The starting design was a 93-residue helical minibinder set against elongation factor P from Sphingomonadales.

Target: MSRSALLASAALGMAATQSFPARAEMLDTMPKGQYQCALPGDAAGEAWHPVEGMNFKIINASSYKAPGGARGTYLLTGKAFVFTNGPFSNMRFERTGDNLLRKIEPDGKPGRILCARSAR

Starting design: SEEQFKQNLIRLLAQIAFAPGVPRKEAESYIRNELGVDFDYKDFDLDGENDEPFYEFIDKNLSTSQVFSAVSHLADKFPDEFPAVKEVFEELQ

The two are predicted to dock like this:
């Protein structure tokens, strides 16, 4: 039987800026450099099998280049990576390490393709 | 923290501002005409690796509320081109 409506109303009426949510630490960037994408090998063969046409270069805090030099943008939210513009638009990955991405398939399940930043 | 929130908003703004063509031009127009900030894309290397001057300029010259307004406007204007930006913007709130 408390009357707290006045405090809530006063807070709304006095704020020149809104109180911002605690989730502001979600956004991050991938290390700049070349990423190579590959499938894991089996016990009888090579450790990794490169996936043609999926390599990319992270060029700055928002942008990438695809093979052939076409460019786009990416967004990293916690561990969720998505290409937001360009040739790979809407491809999604999970960040599994500082320099590692795992492809997420269109059904939302983790795939087998891994992308890793090469030395430089 | 509020500083981290502003930096995250600037990263969202960059998603649209670094996209060439109509989205980039609309971002420039909003910052100049609606926010009254003297911003010209030609002063920045948006197509190269040196993006720090862009981030420093936005941080210095726009308030958190102004960056919020720019992201909100641009995400609403380009919902089909940048659906992930709109999704993340809503999650930050």
């Amino acid at each position: 039987m408390s009357r707290s409506a006045l405090l809530a109303s006063a807070a709304l009426g006095m704020a020149a800026t809104q109180s911002f949510p605690a989730r502001a630490e979600m956004l991050d960037t991938m290390p700049k450099g070349q990423y190579q994408c590959a499938l894991p090998g089996d016990a009888a063969g090579e450790a990794w099998h490169p996936v043609e046409g999926m390599n990319f270069k992270i060029i700055n805090a928002s942008s990438y280049k695809a093979p052939g030099g076409a460019r786009g943008t990416y967004l990293l939210t916690g561990k969720a990576f998505v290409f937001t513009n360009g040739p790979f638009s809407n491809m999604r990955f999970e960040r599994t390490g500082d320099n590692l991405l795992r492809k997420i398939e269109p059904d939302g399940k983790p795939g087998r393709i891994l992308c890793a930043r090469s030395a430089r | 923290s509020e500083e981290q929130f502003k930096q995250n908003l600037i990263r969202l703004l960059a998603q649209i501002a670094f996209a060439p063509g109509v989205p980039r031009k609309e971002a420039e127009s909003y910052i100049r005409n609606e926010l009254g900030v003297d911003f010209d894309y030609k002063d920045f290397d948006l197509d190269g690796e040196n993006d720090e001057p862009f981030y420093e300029f936005i941080d210095k010259n726009l308030s958190t509320s102004q960056v919020f307004s720019a992201v909100s406007h641009l995400a609403d204007k380009f919902p089909d081109e940048f659906p992930a930006v709109k999704e993340v913007f809503e999650e930050l709130q």

Binder helix 1 lay across target F20, P21, L27 and L75, while helix 5 met target L75, T77 and R92. A binder loop and helix 3 reached the target's K57 to A61 stretch and R71. All structures and all gains, losses and ties reported here were computational estimates, not measurements.

## Candidate 1: L92I

With L92I in place, the binder was predicted to bind about as well as the starting design, which remained the current lead. This helix 5 leucine had only grazed target P21 and A24, and isoleucine grazed R23 instead. Such a marginal site probably had little reason to favor either isomer.

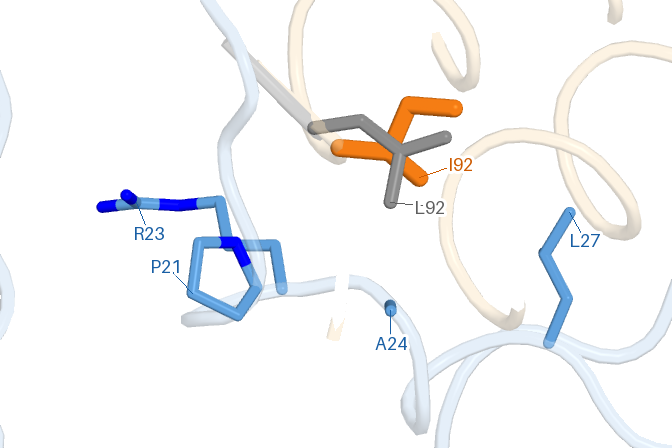
L92I is shown near target P21, R23, A24 and L27, with the old side chain gray, the new one orange and target residues blue. Dashes in these pictures mark polar contacts in a single prediction; a bond that most other predictions lack is treated as absent in the text.

## Candidate 2: T64I and V88N

T64I and V88N were tried together; modelled binding held steady, and neither was kept. Binder position 64, in helix 4, lost its faint touch on target F20. In helix 5, N88 packed against target L75 and T77 as valine had, and added a hydrogen bond to T77. That bond may only have repaid the cost of shielding an amide from water.

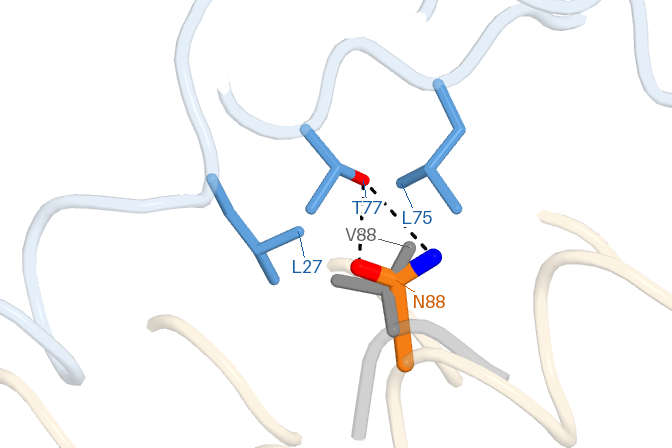
V88N is shown with target L27, L75 and T77.

## Candidate 3: F82H and Q93F

Two changes, F82H and Q93F, produced no appreciable shift in predicted binding and were set aside. Binder loop position 82 stopped packing against target N85, while the terminal F93 settled on target A24 and L27. Other contacts came and went, so gains and losses may have cancelled.

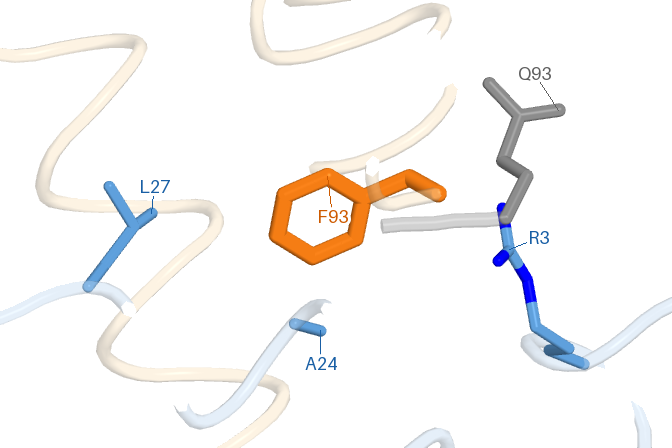
Q93F is shown with target R3, A24 and L27, the old binder laid onto the new pose.

## Candidate 4: L46F

When L46F was introduced, the computed verdict was no change, and the current lead stood. This binder loop residue hydrogen-bonded to target R71 through its backbone both before and after, which probably made the side chain unimportant.

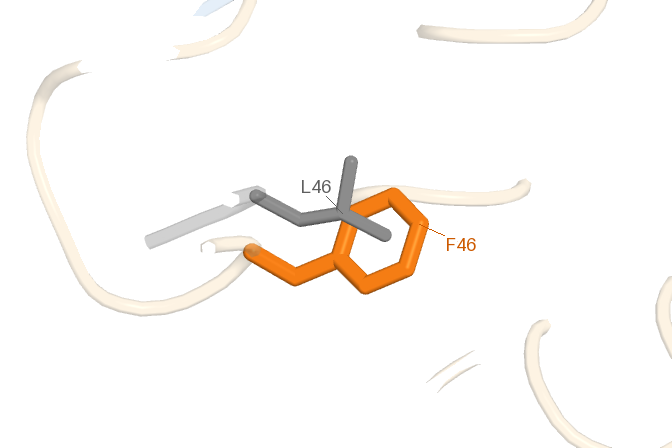
L46F is shown with no target residue close enough to be drawn.

## Candidate 5: D51N

Predicted binding under D51N was impaired, and the change was dropped. In helix 3, binder D51 had rested against target N60 and hydrogen-bonded to the backbone of A61. With asparagine, no reliable binding arrangement emerged. The two side chains are nearly the same size, which suggested that the charged carboxylate mattered.

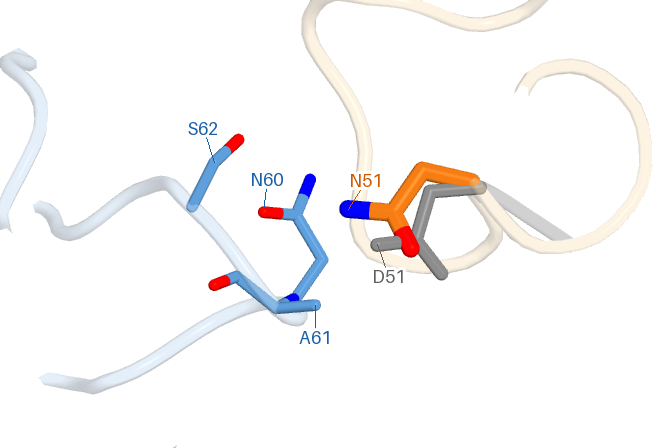
D51N is shown with target N60, A61 and S62, the variant laid onto the earlier design's pose.

## Candidate 6: R11L and F18Y

Once R11L and F18Y were in the sequence, predicted affinity was higher, and this candidate became the current lead. Both sat in helix 1. L11 packed against target L27 as arginine had, but offered that greasy side chain an uncharged partner. Y18 kept light contact with target N60, S62 and S63 and also brushed R71 and T73. This comparison could not divide the credit.

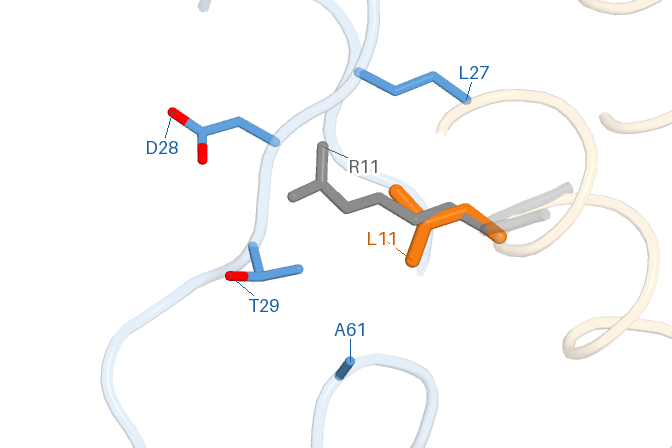
R11L is shown with target L27, D28, T29 and A61.

## Candidate 7: A14L

With A14L in place, the binder was expected to bind much the same, and alanine was retained. The larger helix 1 side chain skimmed target A61 as well as S62, but binder Y55 lost its packing on A61. The extra bulk apparently brought no net benefit.

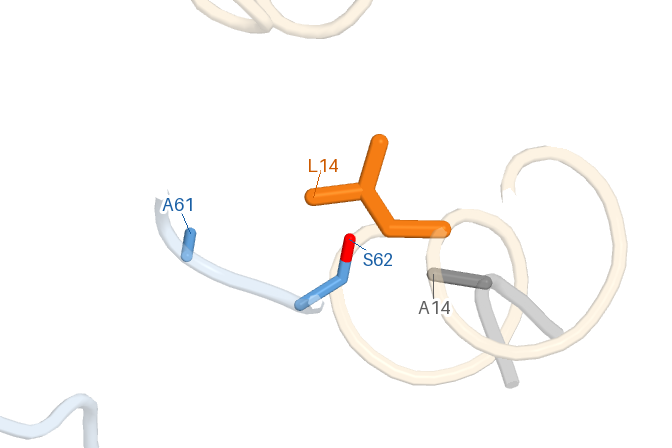
A14L is shown with target A61 and S62.

## Candidate 8: E91Q

E91Q was tried; binding stayed level in the model, and the change was not adopted. This helix 5 position traded a glancing contact with target M26 for one with T77. The glutamate had formed no salt bridge with the target, so its charge was probably dispensable.

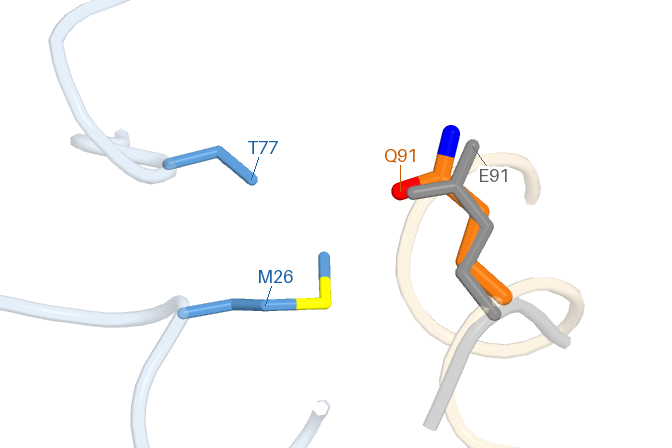
E91Q is shown with target M26 and T77.

## Candidate 9: D51L

The change D51L brought a steep decline in predicted binding and was discarded. No dependable pose was found. Leucine's side chain cannot hydrogen-bond, so it could not have replaced aspartate's link to the backbone of target A61.

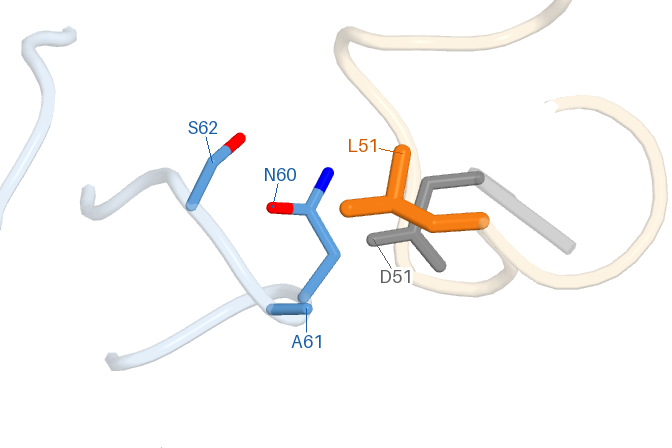
D51L is shown with target N60, A61 and S62, the variant laid onto the earlier design's pose.

## Candidate 10: N8H and Y18F

When N8H and Y18F were introduced, the computed verdict was impairment, and neither was kept. In helix 1, H8 still packed on target L27, while F18, lacking the hydroxyl, no longer brushed target N60. Binder Y55 also slipped off target A61. These small shifts did not clearly explain the loss or single out either change.

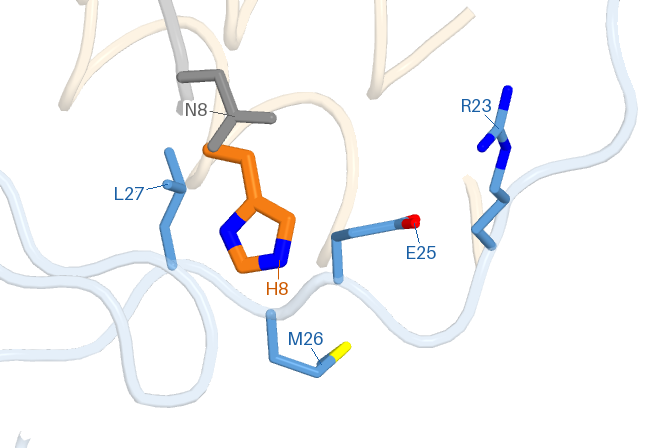
N8H is shown with target R23, E25, M26 and L27.

## Candidate 11: D47E

Modelled binding under D47E was preserved, and the current lead stayed. Both acids hydrogen-bonded to target R71 through the binder loop's backbone, a contact that a longer side chain need not disturb.

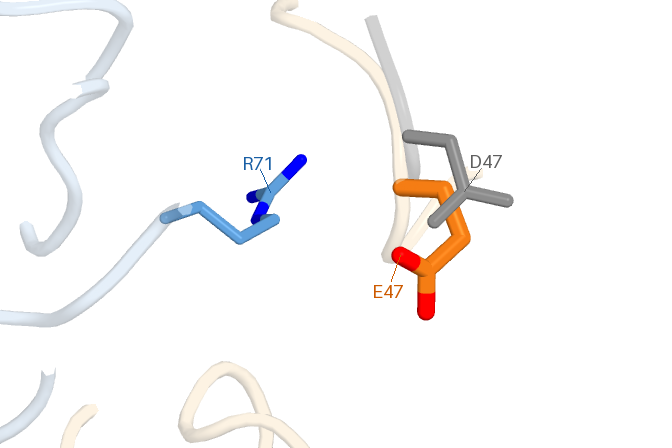
D47E is shown with target R71.

## Candidate 12: Q4V

Once Q4V was in the sequence, predicted affinity was essentially unchanged, and glutamine was retained. Near the start of helix 1, it had scarcely reached target A24, and valine made no lasting contact, so there was probably little to lose.

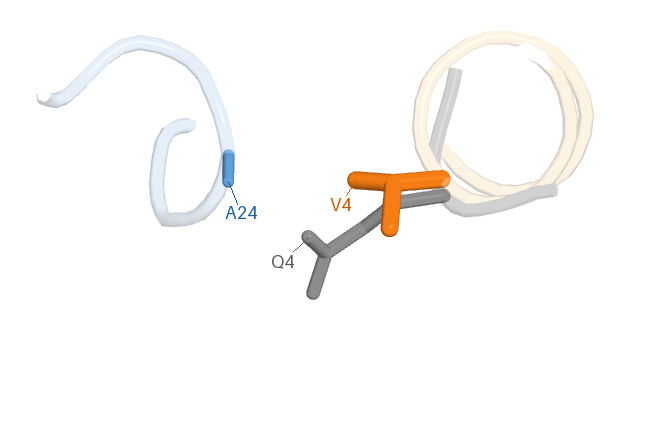
Q4V is shown with target A24.

## Candidate 13: A84D

With A84D in place, the binder was predicted to bind better, and this candidate became the current lead. The helix 5 alanine had only grazed target L75 and T84. Aspartate packed against T84 and formed a salt bridge with target R92. Pairing opposite charges at a previously underused site was the likely source of the gain.

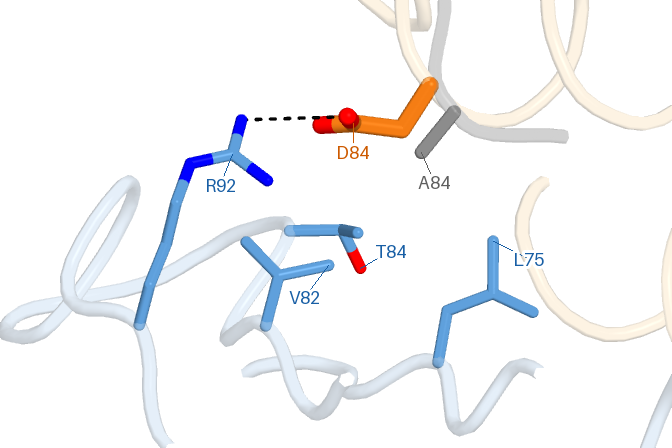
A84D is shown with target L75, V82, T84 and R92.

## Candidate 14: E49Q, Y55F and D84T

E49Q, Y55F and D84T were tried together; modelled binding dropped sharply, and all were rejected. Binder loop position 49 lost its salt bridge to target K57 and its close packing on I59. Position 84 still met target T84 but lost its bridge to R92. In helix 3, F55 kept tyrosine's contact with target A61 but not with R3. Removing the charge pairs plausibly did the damage, though no change was tested alone.

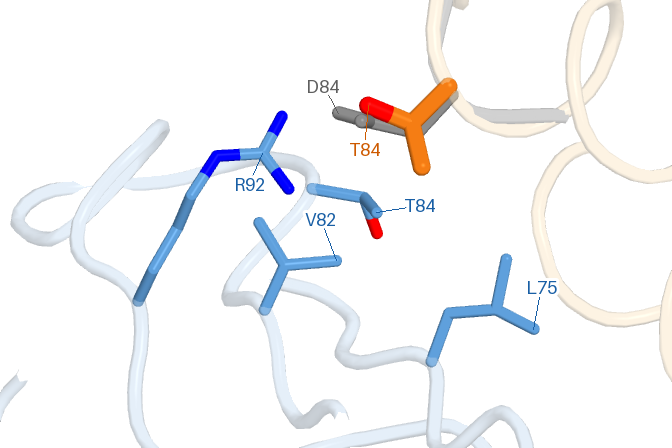
D84T is shown with target L75, V82, T84 and R92, the old binder laid onto the new pose.

## Candidate 15: L11R

The change L11R led to a decline in predicted binding, so leucine stayed. This reversal isolated position 11 and supported a role for leucine in the earlier gain. Both residues packed on target L27, so the contacts did not explain the difference; a hydrophobic side chain probably suited that neighbor better than a charged one.

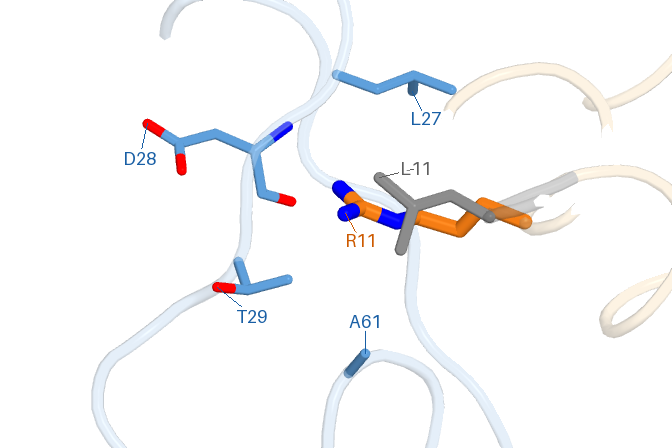
L11R is shown with target L27, D28, T29 and A61.

## Candidate 16: Q7S, Q15I and E81Q

When Q7S, Q15I and E81Q were introduced, the computed verdict was improvement, and all three entered the current lead. In helix 1, Q15 had hydrogen-bonded to target T84 and the Y74 backbone. Isoleucine gave up those bonds, kept the packing on target L75 and bonded to T73 through its own backbone. Binder S7, also in helix 1, made no lasting contact, and loop residue Q81 only grazed target T84.

Elsewhere, binder L11 gained packing on target A61, binder A19 met target N85, and binder D84 shifted from target T84 to V82. A better hydrophobic fit around L75 was a plausible cause, but the changes were not separated.

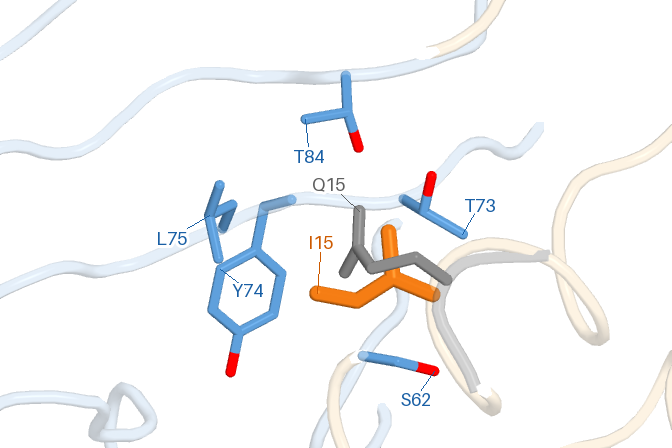
Q15I is shown with target S62, T73, Y74, L75 and T84.

## Candidate 17: D51V

Predicted binding under D51V was severely impaired, and aspartate stayed. Again no trustworthy pose emerged. Like leucine, valine offered no side-chain hydrogen bond to the backbone of target A61. The milder loss with asparagine suggested that polarity helped but could not replace the carboxylate.

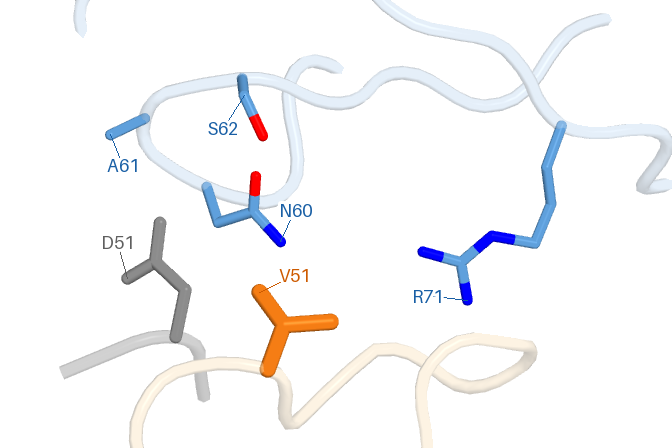
D51V is shown with target N60, A61, S62 and R71.

## The final design and the target's preferences

Candidate 16 was the best overall, carrying Q7S, R11L, Q15I, F18Y, E81Q and A84D. It was predicted to bind far better than the starting design, and its interface was modelled with confidence.

Final design: SEEQFKSNLILLLAIIAYAPGVPRKEAESYIRNELGVDFDYKDFDLDGENDEPFYEFIDKNLSTSQVFSAVSHLADKFPDQFPDVKEVFEELQ

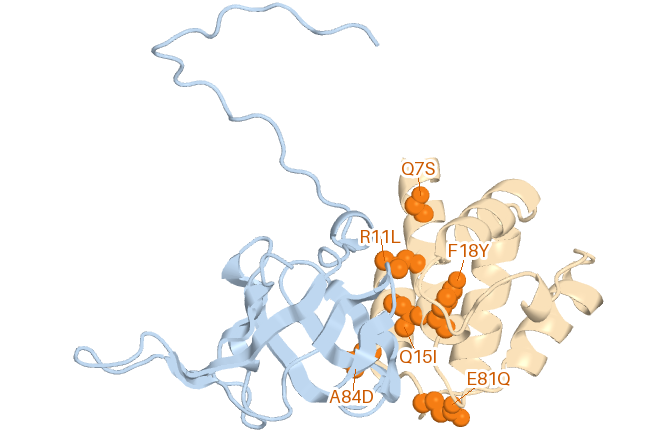
The whole final complex is shown with the target pale blue, the binder pale orange and side chains that differ from the start as orange spheres.

The predictions favored a hydrophobic binder face flanked by acidic residues. Binder L11, L12 and V88 covered target L27, alongside N8, while I15 met target L75 and Y55 met target A61. Of these, leucine at 11 had the most direct support; I15, like the nearby Y18, was favored only in combination.

Among the acids, the predictions favored aspartate at binder position 51, against target N60 and A61, and at 84, opposite target R92. Binder E49, paired with target K57, also appeared worth keeping, on less direct evidence. The binder loop's hold on target R71 ran through its backbone and tolerated the side chains tried at 46 and 47.

The changes to avoid were replacing D51, especially with a hydrophobic residue, restoring arginine at 11, making N8H and Y18F together, and combining Y55F with loss of the acids at 49 and 84. The substitutions tried at the fringe, at binder positions 4, 14, 91 and 92, offered little predicted gain.